The target was putative phospholipase C-beta-2 from Planctomycetota.

Target sequence: MTSQAQTVPEILRRIHSLYLQLDELRGRLMKGPRLAQAHQEQIRQAEKNLELTKKAHTEARMASHAKQLEYEQKLADIQRRKGRLLECDDNREYQLLKDQIAADEMAASVLADEAIELMARVEEMAVKVQEAEAAVAAAKETAARWQEEFARQEPIIRSDMAEVEKELKHLITQLDAMLPYEIKDLYQRTLRSKGSDALAPLRGEFCGGCNQHVPINMRSELICGKPIWCRSCGRLLYIADEGR

Starting minibinder sequence: MRRRRRPDDPEVAAAKRQYAFLLQLARHAEKRIRALKRRGDPDDRATIRRLRRLLIALYRAAHRYEREFRRLRR

A model of the two together, with the target as the first chain:
Amino acid sequence: MTSQAQTVPEILRRIHSLYLQLDELRGRLMKGPRLAQAHQEQIRQAEKNLELTKKAHTEARMASHAKQLEYEQKLADIQRRKGRLLECDDNREYQLLKDQIAADEMAASVLADEAIELMARVEEMAVKVQEAEAAVAAAKETAARWQEEFARQEPIIRSDMAEVEKELKHLITQLDAMLPYEIKDLYQRTLRSKGSDALAPLRGEFCGGCNQHVPINMRSELICGKPIWCRSCGRLLYIADEGR
Amino acid sequence: MRRRRRPDDPEVAAAKRQYAFLLQLARHAEKRIRALKRRGDPDDRATIRRLRRLLIALYRAAHRYEREFRRLRR
Repeated sequence: MTSQAQTVPEILRRIHSLYLQLDELRGRLMKGPRLAQAHQEQIRQAEKNLELTKKAHTEARMASHAKQLEYEQKLADIQRRKGRLLECDDNREYQLLKDQIAADEMAASVLADEAIELMARVEEMAVKVQEAEAAVAAAKETAARWQEEFARQEPIIRSDMAEVEKELKHLITQLDAMLPYEIKDLYQRTLRSKGSDALAPLRGEFCGGCNQHVPINMRSELICGKPIWCRSCGRLLYIADEGR
Repeated sequence: MRRRRRPDDPEVAAAKRQYAFLLQLARHAEKRIRALKRRGDPDDRATIRRLRRLLIALYRAAHRYEREFRRLRR
């Protein structure tokens, strides 16, 4: 056979391949905005966590400060009573002061235990604030890096899409010249509205798009080069160039 | 003489107060650890481990306040 003429099945196969390439390029183009949205959500979550962690740190500091004042007050009370004890000449007053000092020292020990726990909480929260700040910075850096990469890729993707669209228009014009006028309007609308979903290869006895069986009389017409629509899904069928 | 010495800046004084307070708590925690070890009760092992971790945190915090008031005094 001559290598100069293209057949209807060859043109349909090429058109379908170009629509699939266009789908892939459109998918790459849509990744940018979707990824940007995902990165902005990650930043928002990191900033929310930072704000909550700062609030917890402030609350821990306030609680620690209040306990520190209680403890310092109790220590001052103890020192005052010890000073009075050194000046005491009365045996009954001496014993009363000793008992009061012992009780105050036990209370101070409890306050010290509570202060230690609250200071540990303050230190824990301070570390978590620093970690949350680093997480915000890391999320922003990741977003900026990916935005920069997409900005470099976007014009290349759009240029490739323009080339595919140009070739697609050329092939559709060739197909228009080869098909009966009676079906021209139908297939043109189908291609424009469905793109890659408008076409399918015949895979054995089945539609490559919906996997429903294609009757033998329809398969015979496809072999002869006639345009055939799948009765189940409405895709325009073509013979795939697979061996056997 | 202390009475002739200028009062520290409020920030320096606050940092010094926090330093002294944290050291007071650290001494208390050390005292508690020693008392628990003298008792030798195996049920206190978890408490001793917790107090040791808290003691490290207290000294780290005190060191930060020490660096802070020394920096501010320049």

All structures and effects on binding were predicted computationally rather than measured.

## Variant 1: R64V

Arg64, on binder helix 2, formed a salt bridge with target Glu123 in the starting design, which served as the reference. Upon R64V, the complex was predicted to form about as readily. Valine made no persistent contact with the target, suggesting that the bridge contributed little. The mutation was not retained.

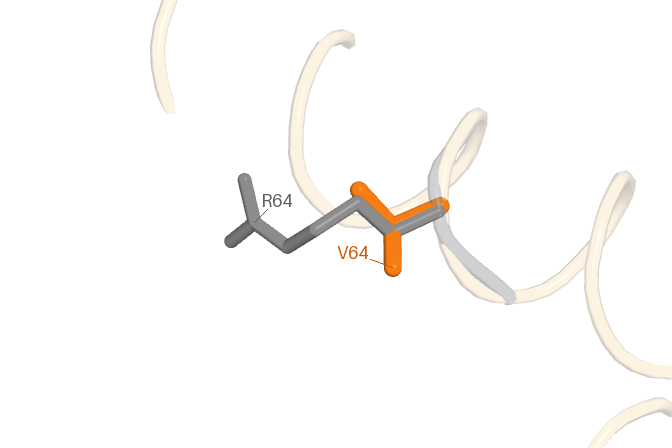
R64V with the old binder overlaid on the new pose, the old side chain in gray and the new in orange; target residues, blue in close-ups, were too distant to be drawn. Each close-up shows one of several predicted models, with close polar atoms joined by dashes; the text counts only contacts that most of the models share.

## Variant 2: A61V

Ala61, on binder helix 2, had no lasting contact with the target. A61V left the design a stronger predicted binder. Val61 rested against target Glu123, and binder Leu25 gained contact with target Tyr71, although binder Leu54 lost target Ala120. The larger side chain probably spanned a gap that alanine could not. This variant became the reference.

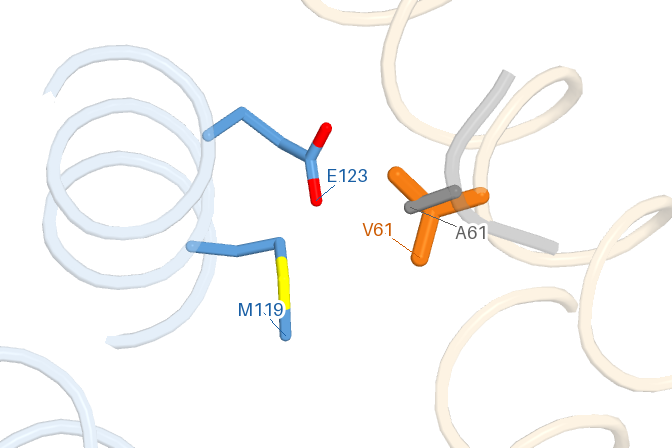
A61V with target Met119 and Glu123.

## Variant 3: Q24R

Q24R was evaluated on binder helix 1, where Gln24 only grazed target Tyr71 and Leu75. The variant was predicted to bind about as strongly as the reference. Arg24 lay against both residues, while binder Phe21 lost contact with target Ala115, so gain and loss may have cancelled. The reference was unchanged.

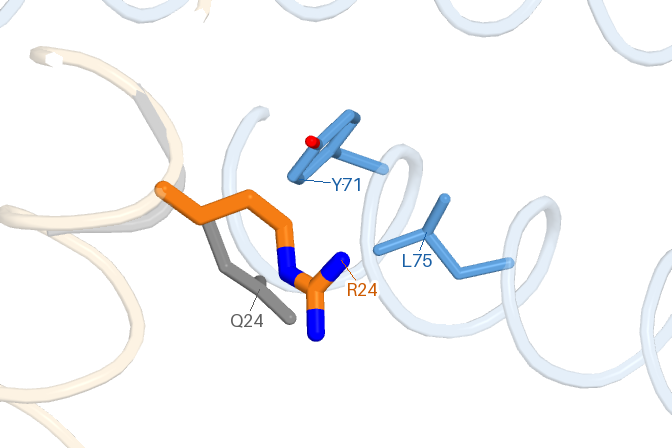
Q24R with target Tyr71 and Leu75.

## Variant 4: Q18M

Q18M replaced a glutamine on binder helix 1 that hydrogen-bonded to target Gln68. The mutation worsened predicted binding greatly. Met18 only brushed Gln68, and binder Leu25 lost target Tyr71. Methionine lacks the amide that paired with Gln68, and that pairing may have helped position the helix. The mutation was discarded.

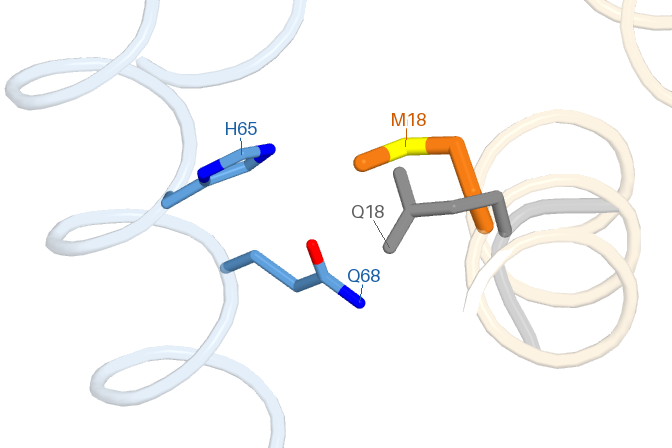
Q18M with target His65 and Gln68.

## Variant 5: L22Q, R50L, L54I

L22Q altered a binder helix 1 residue that lightly touched target Met119. On helix 2, R50L replaced the salt-bridge partner of target Glu117, and L54I a residue lying against target Ile116. Upon these mutations, the complex was predicted to form far less readily.

Gln22 still grazed Met119, and Ile54 touched target Ile116 and Ala120, but Leu50 had no regular partner. Binder Phe21 and Leu25 lost target Ala115 and Tyr71, respectively. The missing bridge and looser helix 1 packing were plausible causes, although no mutation was isolated. None was kept.

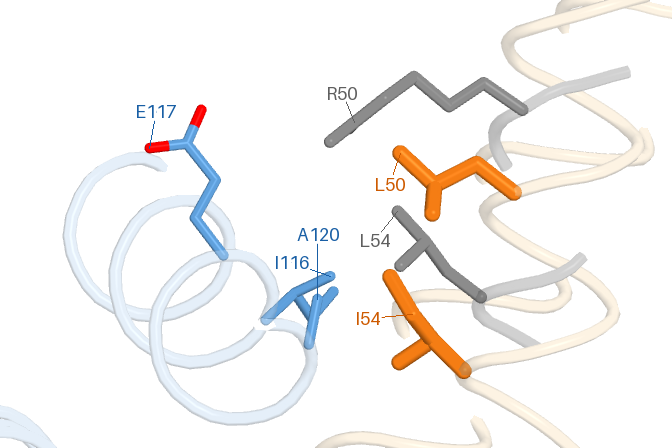
L54I and R50L with target Ile116, Glu117 and Ala120.

## Variant 6: Q18Y, L25R, R50T

Leu25, on binder helix 1, sat among target Tyr71, Ala112, Ala115 and Ile116, while binder Gln18 and Arg50 paired with target Gln68 and Glu117. Together, Q18Y, L25R and R50T left the design a far weaker predicted binder. It could not be placed reliably on the target, so no new contacts were assigned. A charge in a nonpolar patch and the replacement of both polar partners could each have contributed. The reference stood.

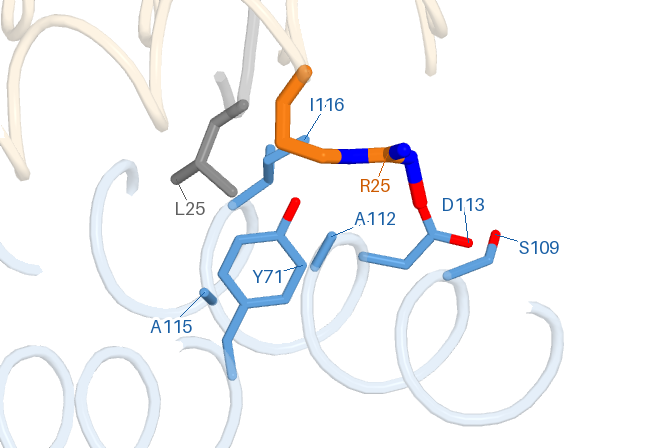
L25R with target Tyr71, Ser109, Ala112, Asp113, Ala115 and Ile116.

## Variant 7: R17Q, L25D, R32K

R17Q, L25D and R32K were evaluated together on binder helix 1. Arg17 and Arg32 had formed salt bridges with target Glu72 and Asp113, on either side of the nonpolar contacts of Leu25. The variant was predicted to bind far more weakly than the reference, and no dependable binding geometry emerged. Burying aspartate at position 25 would probably be costly, although the other mutations may have shared responsibility. All were discarded.

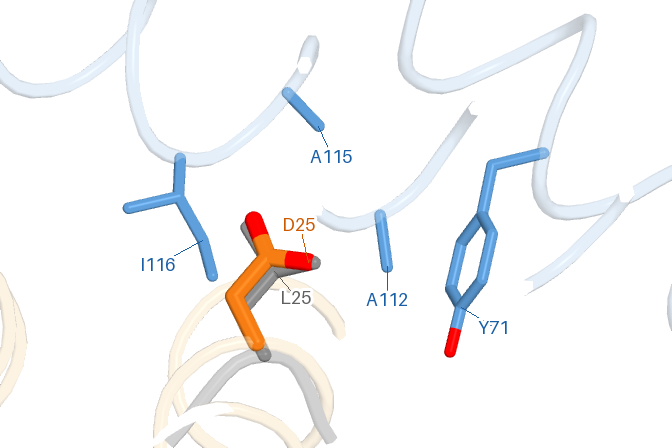
L25D, overlaid on the earlier design's pose, with target Tyr71, Ala112, Ala115 and Ile116.

## Variant 8: L25V

L25V shortened the binder side chain lying among target Tyr71, Ala112, Ala115 and Ile116 while keeping it nonpolar. It worsened modelled binding sharply. Val25 reached only Ile116, and binder Phe21 lost target Ala115. On binder helix 2, Leu54 gained target Ala120, while Ala57 and Arg60 engaged target Glu123 and Val61 left it. Hydrophobicity alone was apparently insufficient, as valine seemed too short to cover the patch. Leu25 was retained.

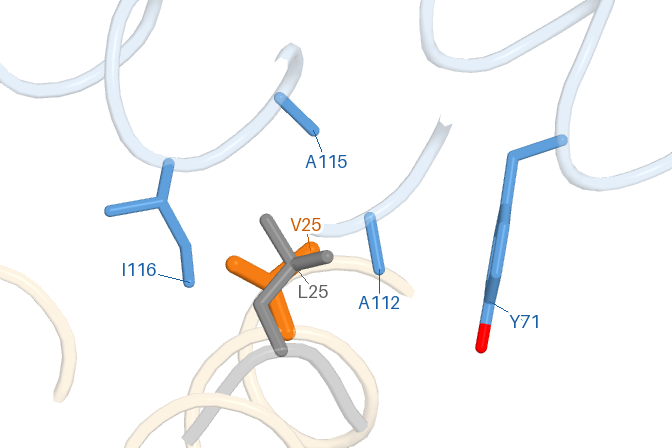
L25V with target Tyr71, Ala112, Ala115 and Ile116.

## Variant 9: R50K

Binder Arg50 formed a salt bridge with target Glu117. Upon R50K, the complex was expected to form about as readily. Lys50 preserved the bridge, although binder Phe21 lost target Ala115. Either long, positively charged side chain appeared adequate here. The reference was unchanged.

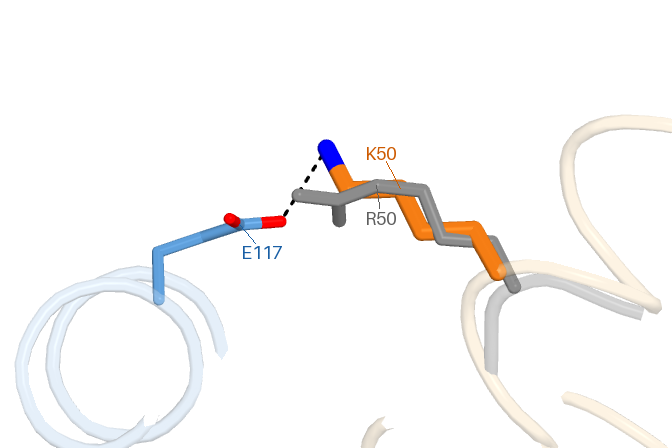
R50K with target Glu117.

## Variant 10: L25I, A29T, L54F

Binder Leu25, Ala29 and Leu54 all met target Ile116, with Ala29 on helix 1 doing so only marginally. L25I, A29T and L54F left the design a weaker predicted binder.

Ile25 kept target Tyr71, Ala112 and Ile116 but not Ala115. Phe54 remained on Ile116, and Thr29 made no consistent contact. The binder also shifted: its Gln18 and Phe21 reached target Met119 and its Gln24 settled on target Leu75, while its Arg17 lost target Glu72 and its His28 lost packing against target Ser109 and Ala112. Altered branching and bulk around Ile116 may have displaced helix 1, but the individual effects were unresolved. The variant was not adopted.

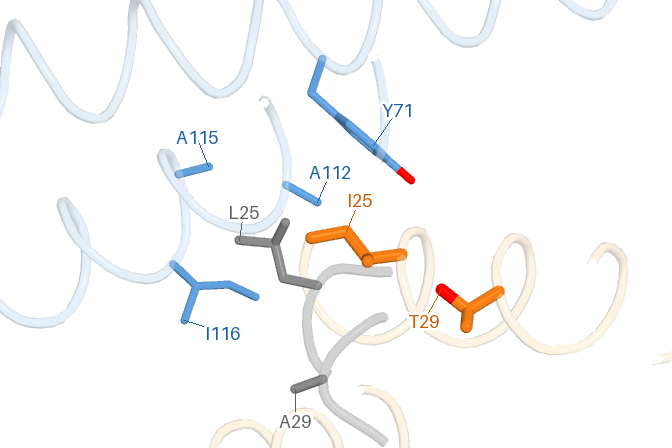
L25I and A29T with target Tyr71, Ala112, Ala115 and Ile116.

## Variant 11: R17H, Q24R, A57M

R17H, Q24R and A57M were evaluated in combination. In the binder, Arg17 had formed a salt bridge with target Glu72, Gln24 had skimmed target Tyr71 and Leu75, and Ala57 on helix 2 had lacked a stable partner. The variant was predicted to bind more strongly than the reference.

His17 hydrogen-bonded to Glu72, Arg24 lay against Tyr71 and Leu75, and Met57 extended over target Met119, Ala120 and Glu123. Binder Phe21 lost target Ala115. Because Q24R alone had made little difference, the gain plausibly came from the surface covered by the flexible methionine, from His17, or from the combination. This variant, which also carried A61V, became the reference.

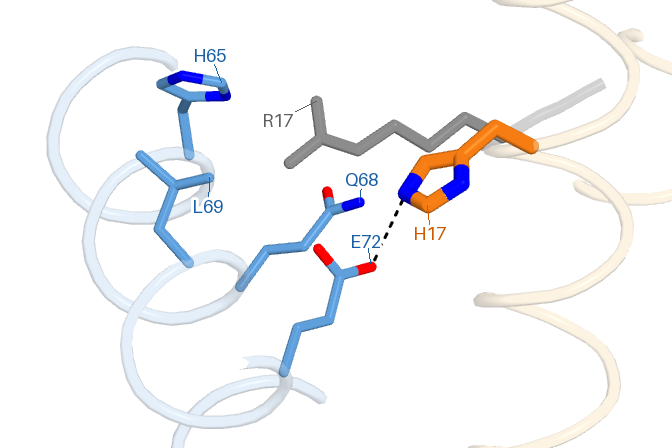
R17H with target His65, Gln68, Leu69 and Glu72.

## Variant 12: L25R

L25R was considered alone, replacing the binder leucine that still contacted target Tyr71, Ala112, Ala115 and Ile116. It worsened computed binding severely, and the binder's placement became uncertain. The patch probably could not accommodate a long, charged side chain, which may also have been enough to account for variant 6. The mutation was rejected.

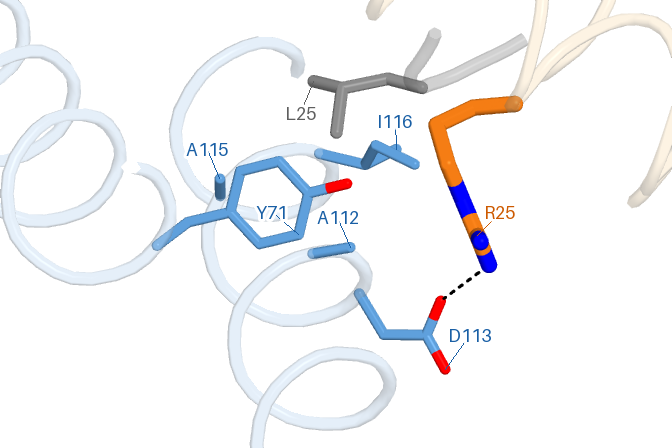
L25R with target Tyr71, Ala112, Asp113, Ala115 and Ile116.

## Variant 13: F21L

Phe21, on binder helix 1, rested against target Gln68 and Tyr71. Upon F21L, the complex was predicted to form about as readily. Leu21 kept both contacts and added target Glu72, while binder Leu25 lost target Ala115. An aromatic ring therefore seemed unnecessary when another sizeable nonpolar group took its place. The reference kept Phe21.

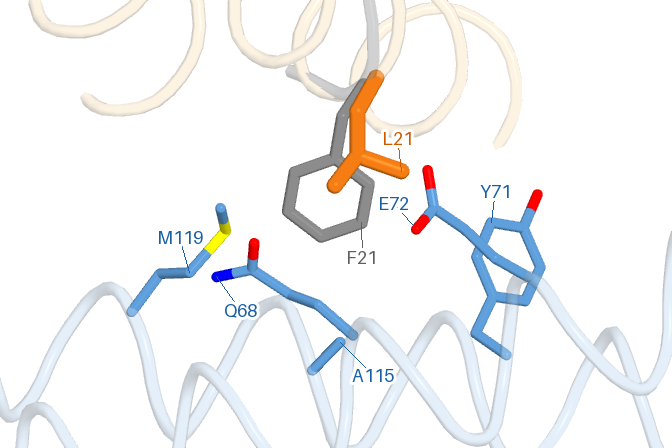
F21L with target Gln68, Tyr71, Glu72, Ala115 and Met119.

## Variant 14: V61Y

Binder Val61 lay against target Glu123. V61Y left the design a roughly equally good binder in the prediction. Tyr61 hydrogen-bonded to Glu123, and both it and binder Leu58 contacted target Met119. However, binder Arg64 lost its bridge to Glu123, and binder His28 lost its hydrogen bond to the backbone of target Ser109. These changes may have balanced out. Val61 was retained.

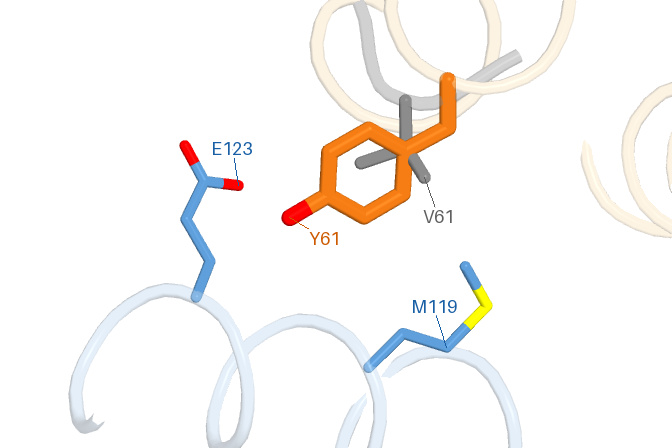
V61Y with target Met119 and Glu123.

## Variant 15: L25Q, A29M, R50K

L25Q, A29M and R50K changed the binder residues that, respectively, covered the nonpolar patch, grazed target Ile116 and bridged to target Glu117. The combination worsened predicted binding greatly.

Gln25 hydrogen-bonded to target Tyr71 and touched Ile116, but no longer covered target Ala112 or Ala115. Met29 contacted Ile116, and Lys50 kept the bridge. Binder Arg24 lost target Tyr71 and Leu75, and binder His28 lost its bond to the target Ser109 backbone. Since R50K had been tolerated earlier, polarity at position 25 or bulk at position 29 was the likelier cause. None of the mutations was kept.

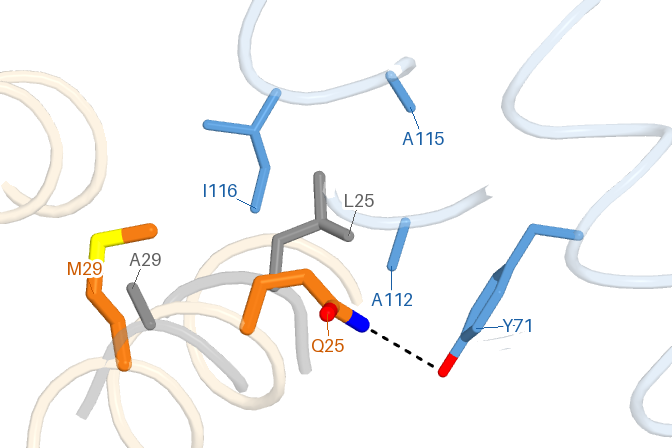
L25Q and A29M with target Tyr71, Ala112, Ala115 and Ile116.

## Final design and target preferences

Variant 11 was the best design overall, carrying R17H, Q24R, A57M and A61V. It was predicted to bind far better than the starting design, with a confidently modelled interface.

Final sequence: MRRRRRPDDPEVAAAKHQYAFLLRLARHAEKRIRALKRRGDPDDRATIRRLRRLLIMLYRVAHRYEREFRRLRR

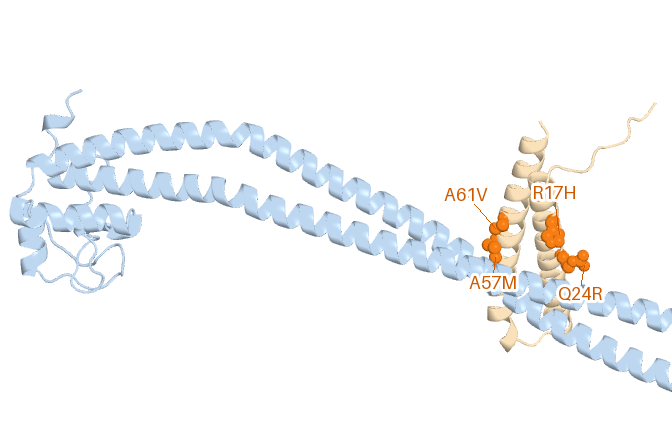
The final complex, with the target in pale blue, the binder in pale orange and side chains differing from the start as orange spheres.

The predictions most clearly favored leucine at binder position 25, covering target Tyr71, Ala112, Ala115 and Ile116, and glutamine at position 18, hydrogen-bonding to target Gln68. Binder position 21 accepted phenylalanine or leucine, and position 50 accepted arginine or lysine opposite target Glu117. Binder Leu22, Leu54 and Leu58 extended the nonpolar contact over target Met119 and Ile116, and binder His28 and Arg32 engaged target Asp113, although none of these was varied alone.

Near target Glu123, the predictions favored more reach than alanine offered at binder position 61, where valine and tyrosine performed similarly, whereas the salt bridge from position 64 appeared dispensable. Binder Met57, His17 and Arg24 were favored as a set.

The predictions argued against shortening or charging binder position 25 and against removing the amide at position 18. Less certainly, because these changes occurred only in combinations, they disfavored a neutral polar residue at position 25, loss of the charge at position 50, and added bulk around target Ile116.